# Substitutions at the interface of a helical minibinder

The target is a cytoplasmic protein from Pseudomonadota, with the sequence: MNDFDADALKRLVTVTMPFGKHKGTVIADLPGNYLNWFAREGFPPGQIGALLALMHELDHNGLSHLLRPLRGRT

The starting design is an 83-residue minibinder: MTKEEIIKEHYRLLDKIANTDSGKDLIKMLKEHVDLVFKNEEKKDEEIKKIILMVLKAGLKKAEKQGNKLLAYLIKWLIVAAQ

Co-folded model of the target and the binder:
């Protein structure tokens, strides 16, 4: 089974970055170069790091656009 | 787009997805599908909803065959959202 839970994808399009240069930006809207920086330097611990890692994985695989139908579901 | 045009485009995408073995092309076709759905979301009815689900399920099958677990997981959630 894939270990991605339903709430993780929803959080990508609802949760905002709690710190840094892009504080307040929805995770799914973060620039790819910002996500790549975390991938090189290490993702933060906790839930925010897990969301950044998932978003980076989606962006790296060219899947970010497919999140669009999930936006506005809450 | 008219309802007839929307349905025709969904069937065109269904056929293309069913006949592709390319992971890159699959992702491109799914992106096109998402755009089509979003552009016409106010016109959704039961017939269009059924076709949307057919396209997504075909995409899911292809993603699973390709071993793309991340894409498959995302499509599963797109299917839930379309229902």
């Amino acid at each position: 089974m894939n270990d991605f839970d339903a709430d993780a994808l929803k959080r990508l399009v609802t949760v905002t970055m709690p710190f840094g240069k892009h504080k307040g930006t929805v995770i799914a809207d973060l620039p790819g170069n910002y996500l790549n920086w975390f991938a090189r330097e290490g993702f933060p611990p906790g839930q925010i790091g897990a969301l950044l890692a998932l978003m980076h994985e989606l962006d790296h695989n060219g899947l970010s656009h497919l999140l669009r139908p999930l936006r506005g579901r809450t | 787009m008219t309802k007839e045009e929307i349905i025709k485009e969904h069937y065109r995408l269904l056929d293309k997805i069913a006949n592709t073995d390319s992971g890159k092309d699959l992702i491109k076709m799914l992106k096109e599908h998402v755009d089509l759905v979003f552009k016409n979301e106010e016109k959704k009815d039961e017939e269009i909803k059924k076709i949307i689900l057919m396209v997504l399920k075909a995409g899911l099958k292809k993603a699973e065959k390709q071993g793309n677990k991340l894409l498959a997981y995302l499509i599963k959630w797109l299917i839930v959202a379309a229902q």

The site is largely helical. It combines a nonpolar surface, including target F4, L9, L58, L63, L66 and P69, with the polar side chains of E57, H65 and R68. Binder helix 2 lies along the target from G62 to P69, while helix 4 covers the leucines and reaches the target's N-terminal segment. All structures and outcomes here are model predictions, and experiments might show different effects on binding.

Each step makes substitutions in the template, the best binder so far, and is compared with it.

## 1. Y73L

Y73L ranks about level with the starting design, which remains the template. On helix 4, the tyrosine rests against target N2, F4, D5 and L9 and hydrogen-bonds to the D5 backbone. Leucine gives up that bond and the N2 contact but keeps the rest, suggesting that nonpolar packing suffices in this background.

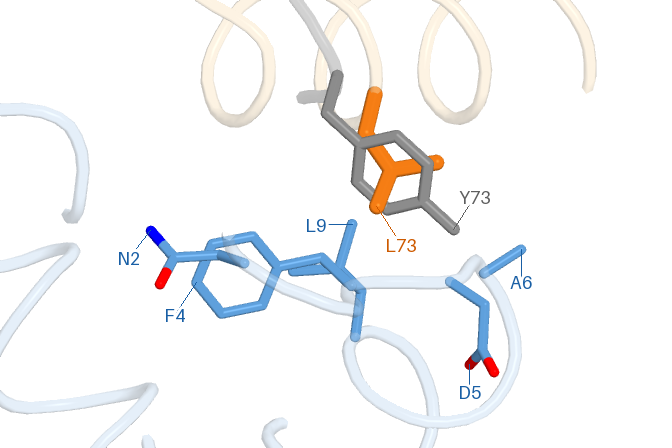
Y73L beside target N2, F4, D5 and L9, with the old side chain gray, the new one orange and target residues blue. Throughout, dashed lines are the polar contacts of just the one model drawn; the text goes by what most predictions agree on, which may be fewer bonds.

## 2. L30V

L30V scores below the template and is set aside. Binder L30, on helix 2, touches target L66. The shorter, β-branched valine may reach this surface less well or suit the helix less, but the variant cannot be placed reliably on the target, so its contacts are unknown.

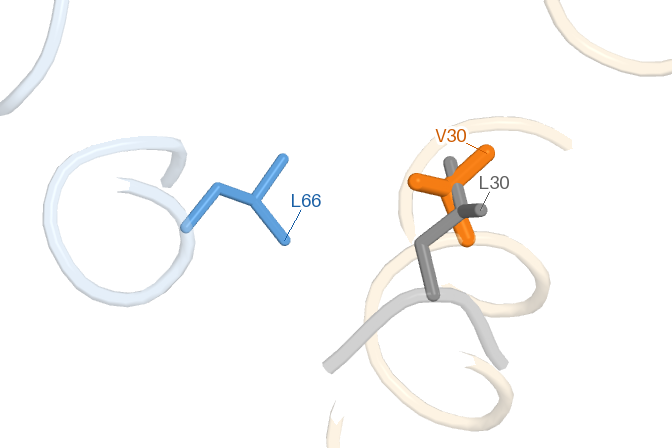
L30V shown with target L66.

## 3. L70F+L71F

L70F+L71F ranks far worse. In the template, binder L70 on helix 4 sits among target F4, E57, L58 and L63, while its neighbour L71 only grazes target L63 and L66. The variant has no dependable modelled pose. Two aromatic rings may be too bulky here, although either substitution could be responsible.

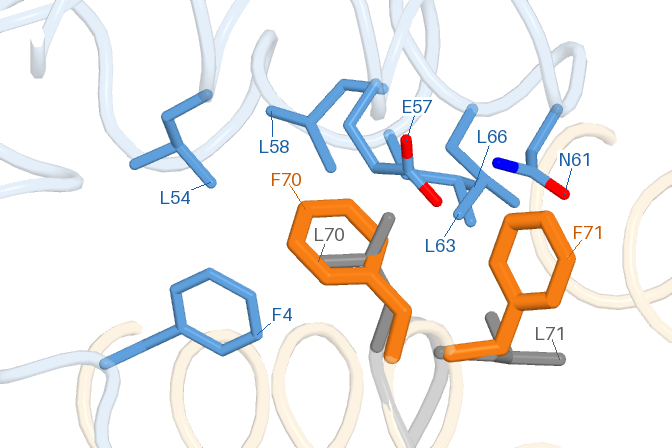
L70F+L71F laid onto the template's pose, near target F4, E57, L58, L63 and L66.

## 4. F38V

F38V is expected to enhance affinity and becomes the template. The phenylalanine on helix 2 leans on target R68, whereas valine meets both R68 and P69. Binder K31 also gains contact with target L66. A smaller aliphatic side chain plausibly lets helix 2 settle more snugly along the target.

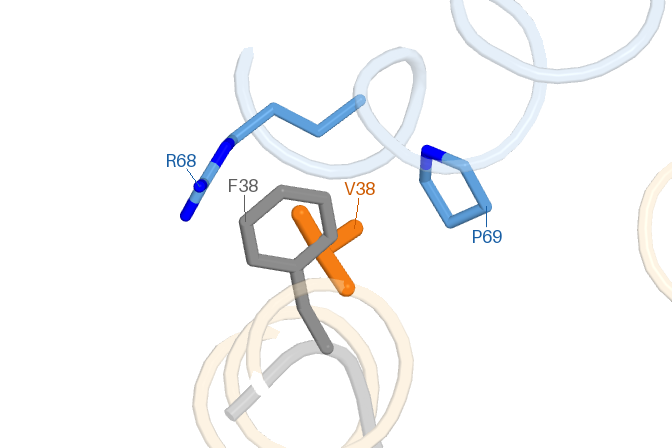
F38V next to target R68 and P69.

## 5. I27Y

With I27Y, the design scores far below the template. The isoleucine on helix 2 makes a hydrophobic contact with target L63. Tyrosine is longer and ends in a polar hydroxyl, so it may not fit that space, though the variant's placement is too uncertain to confirm this.

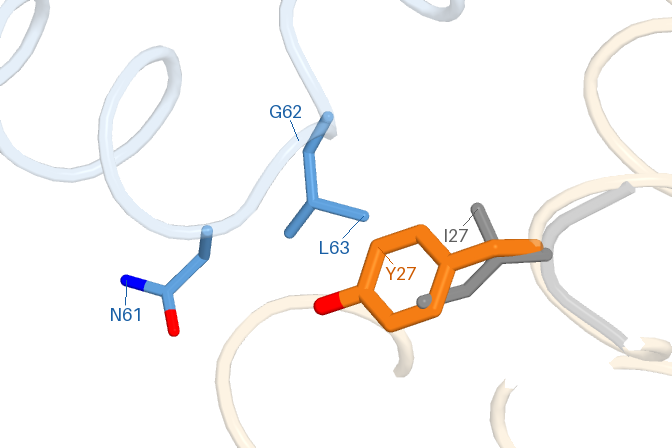
I27Y superimposed on the template's pose, with target N61, G62 and L63.

## 6. L74V+W77A

L74V+W77A ranks far better, and both helix 4 substitutions are carried forward. Binder L74 touches target L9 and L66, and valine keeps only L66. Binder W77 touches target A6 and L9, and alanine keeps only A6. Binder L30 also loses its contact with target L66.

These losses do not themselves explain the gain. One inference is that the larger side chains crowd the surface around target L9, but neither substitution can be credited alone.

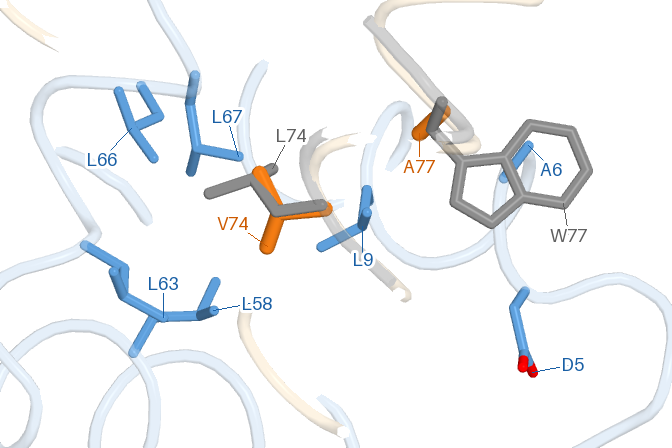
L74V+W77A facing target A6, L9 and L66.

## 7. Y73L+V74I

Y73L+V74I is expected to reduce affinity and is not kept. Binder Y73 now lies against target D5, L9 and L54; leucine trades L54 for F4 and loses the hydrogen bond to the D5 backbone. Isoleucine at 74 extends beyond target L66 to L9, L58 and L63, while binder D35 stops packing against target H65 and binder L71 leaves target L63. The added bulk may shift the binder, although the lost hydrogen bond could also matter.

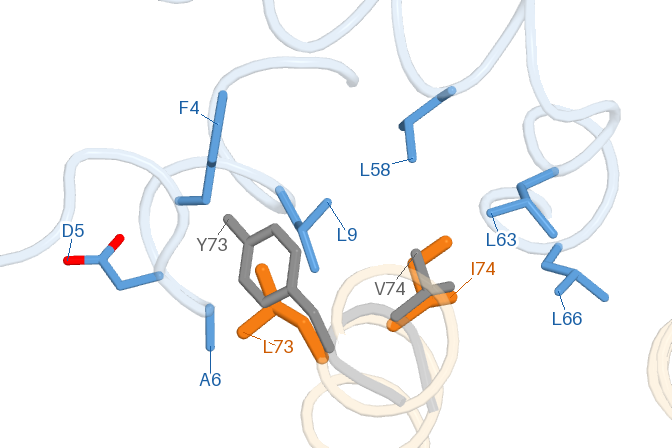
Y73L+V74I among target F4, D5, L9, L58, L63 and L66.

## 8. D35L+V38P

D35L+V38P scores far below the template. Binder D35 rests against target H65, hydrogen-bonds to it and forms a salt bridge with target R68; leucine merely brushes R68. Proline at 38 loses valine's contacts with target R68 and P69 and makes no lasting replacement. Both the missing polar interactions and proline's tendency to disrupt helices are plausible causes.

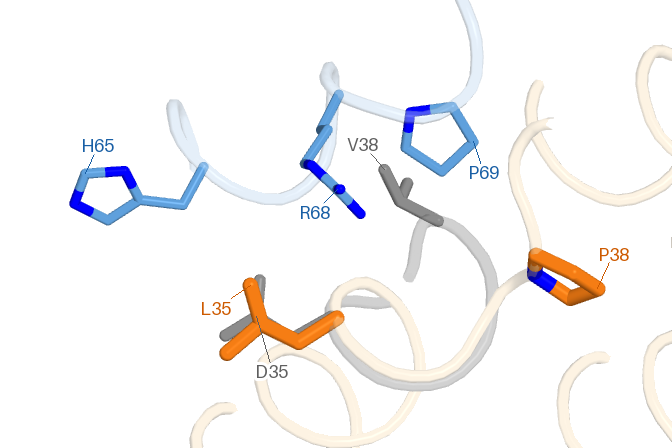
D35L+V38P opposite target H65, R68 and P69.

## 9. Y73A

Y73A ranks worse, leaving the template unchanged. Alanine scarcely reaches target L9 and loses the tyrosine's interactions with target D5 and L54, including the hydrogen bond. Binder V74 picks up contact with L9, apparently without compensating. Since leucine is tolerated in step 1, this position seems to need enough side chain to cover the target surface.

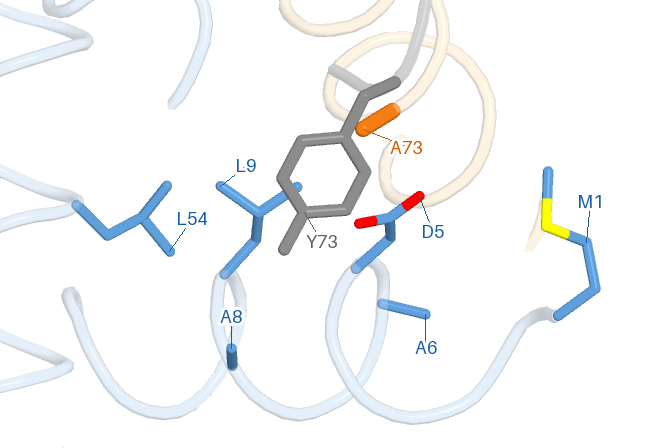
Y73A with target D5, L9 and L54.

## 10. L70R

L70R is expected to reduce affinity and is dropped. The leucine contacts target E57, L58, N61 and L63. Arginine forms a salt bridge with E57 but leaves the others, and binder L71 also loses target L63. The charge pair appears to be a poor exchange for fitted hydrophobic packing.

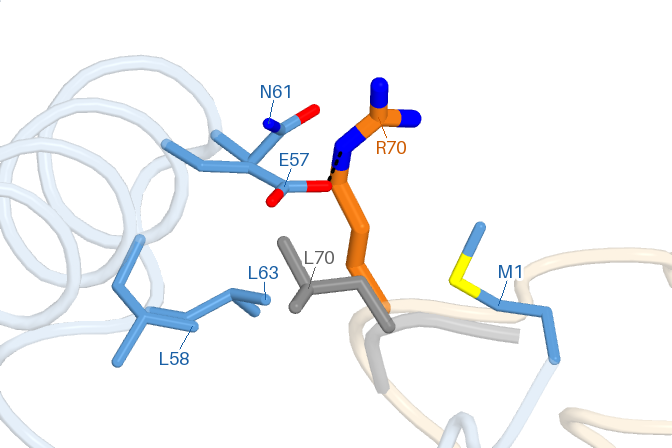
L70R near target E57, L58, N61 and L63.

## 11. K31Q+A77F

The pair K31Q+A77F scores below the template. On helix 2, glutamine preserves the lysine's hydrogen bond to the target G62 backbone and its contact with H65, but loses L66. Phenylalanine at 77 reaches past target A6 to target L9, K10 and L70. As in step 6, the design with an aromatic residue at 77 ranks lower, though a second substitution clouds both comparisons.

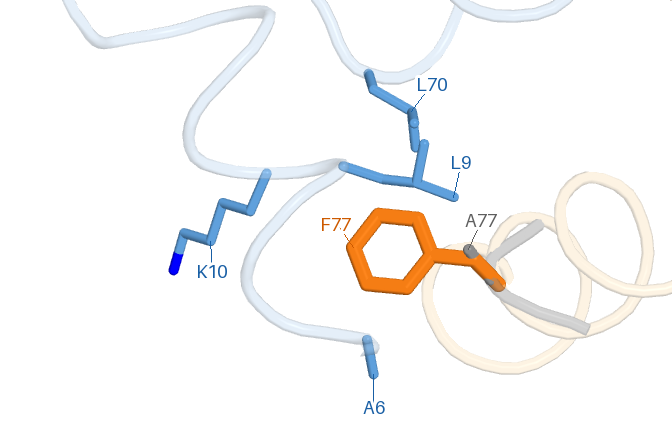
A77F against target A6, L9, K10 and L70.

## 12. Y73L+A81M

Y73L+A81M ranks worse than the template. Leucine at 73 stays against target D5 and L9 but loses L54 and the backbone hydrogen bond. Further along helix 4, A81 only skims target L70 and R73, whereas methionine packs against that leucine. The added contact brings no net benefit, and the cost cannot be assigned to either substitution.

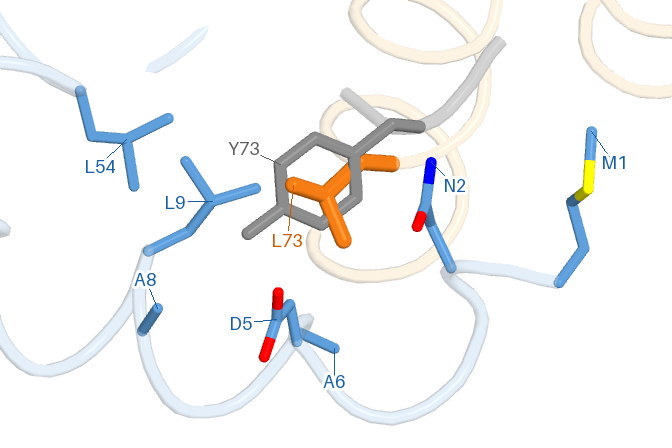
Y73L alongside target D5, L9 and L54.

## 13. V74K

V74K is expected to reduce affinity greatly. The valine lies against target L66, in the leucine-rich part of the site. No reliable pose emerges for the variant, but burying a long, charged side chain among nonpolar ones is a likely source of the penalty.

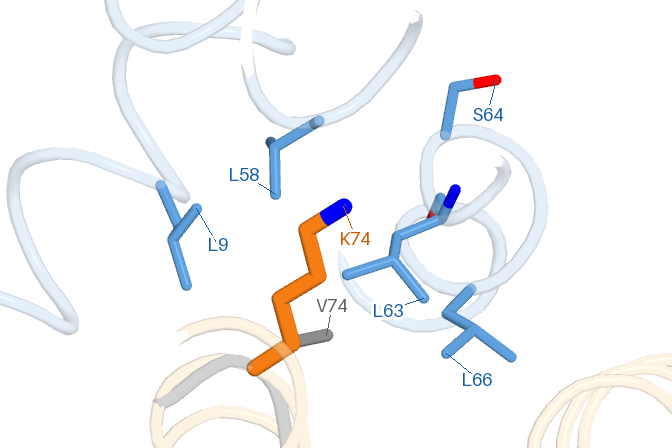
V74K overlaid on the template's pose, among target L9, L58, L63 and L66.

## 14. K31Y+Y73L

K31Y+Y73L scores below the template and is not retained. Tyrosine at 31 keeps the lysine's interactions with target G62, H65 and L66, while leucine at 73 again loses target L54 and the bond to D5. Elsewhere, binder A77 gains contact with target L70, but binder D35 loses both its hydrogen bond and its packing with target H65. The polar losses on either helix may account for the decline.

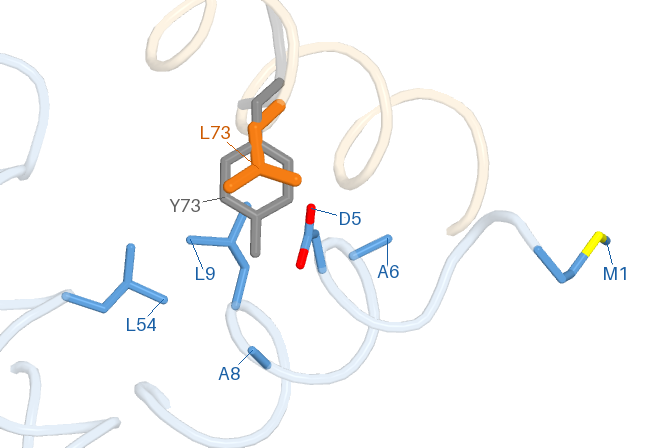
Y73L in the vicinity of target D5, L9 and L54.

## 15. V38L

V38L leaves the ranking essentially unchanged, so valine stays. Leucine meets the same target residues, R68 and P69, although binder D35 no longer packs against target H65. Together with step 4, this suggests that either aliphatic side chain suits the position better than phenylalanine.

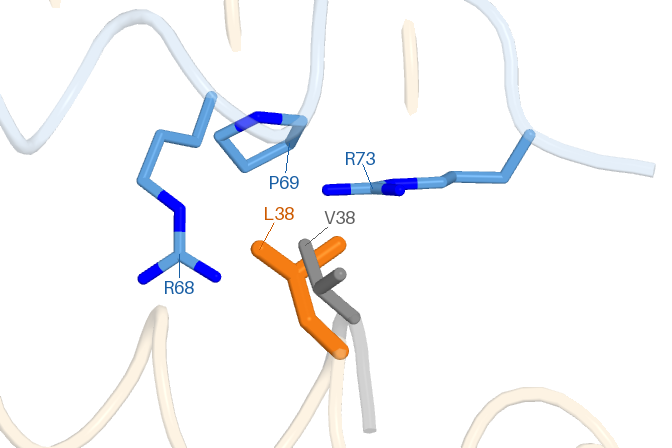
V38L beside target R68, P69 and R73.

## 16. K39D

K39D ranks better and enters the template. The lysine on helix 2 has no persistent contact with the target, whereas aspartate forms a salt bridge with target R68. Reversing the charge probably helps by giving this arginine another acidic partner alongside binder D35, and perhaps by removing repulsion.

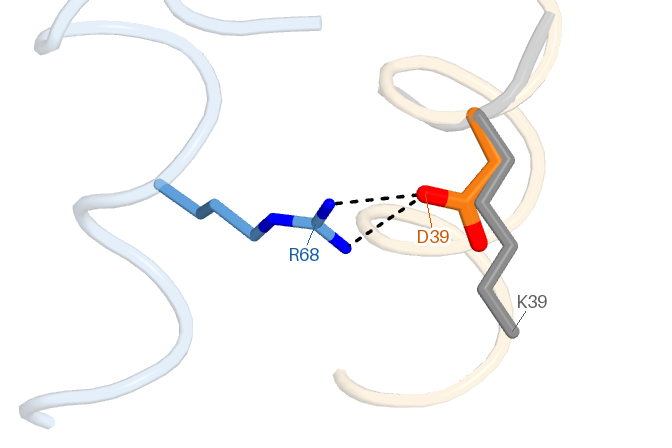
K39D facing target R68.

## 17. V80E

V80E scores about the same as the template and is not adopted. The valine on helix 4 touches target F4, while glutamate makes only glancing contact with target A6. Binder K76 also loses target F4, and binder A77 loses A6. These contacts may contribute little, or their loss may be offset in a way the contacts do not reveal.

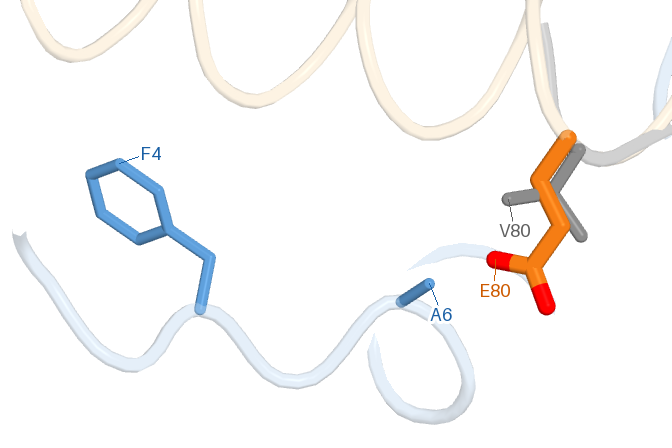
V80E near target F4 and A6.

## 18. D39E

D39E is expected to leave affinity about unchanged, and aspartate is retained. Both acids form the salt bridge with target R68, which suggests that charge matters more than side-chain length at this position.

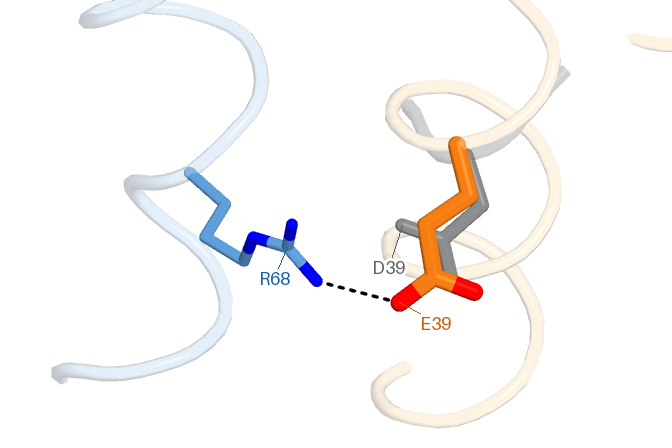
D39E shown with target R68.

## The resulting design and the target's preferences

The best design carries F38V+K39D+L74V+W77A, ranks far better than the start and has a confidently predicted interface.

Its sequence is: MTKEEIIKEHYRLLDKIANTDSGKDLIKMLKEHVDLVVDNEEKKDEEIKKIILMVLKAGLKKAEKQGNKLLAYVIKALIVAAQ

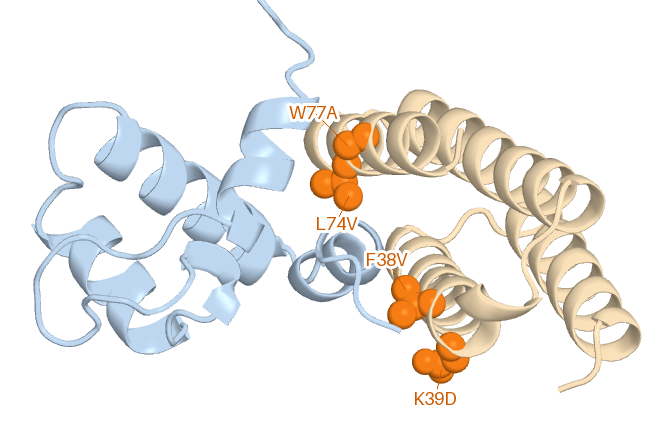
The final complex, with the target pale blue, the binder pale orange and side chains that differ from the start as orange spheres.

On binder helix 2, the predictions favor aliphatic packing alongside acidic residues. I27 meets target L63, V34 covers target L66 and P69, and valine or leucine at 38 lies against target R68 and P69. Leucine is preferred to valine at 30, at least in the starting background. Binder K31 hydrogen-bonds to the target G62 backbone, while D35 engages target H65 and shares R68 with an aspartate or glutamate at binder position 39.

On helix 4, they favor leucine at 70 against target L58 and L63, and tyrosine at 73 over target D5, L9 and L54. Leucine at 73 is neutral alone in the starting design, but every later pair containing it ranks worse. Valine at 74 and alanine at 77 are favored as a pair, and binder L78, which is never varied, covers target P69 and L70.

The predictions argue against positive charge at binder positions 70 and 74, tyrosine at 27 and alanine at 73. Paired substitutions also caution, less directly, against aromatic residues at 70, 71 and 77, and against losing D35 while placing proline at 38. Overall, the modelled site favors compact hydrophobic side chains over its leucines and negative charge beside R68, and touching more of the target does not in itself make a design rank better.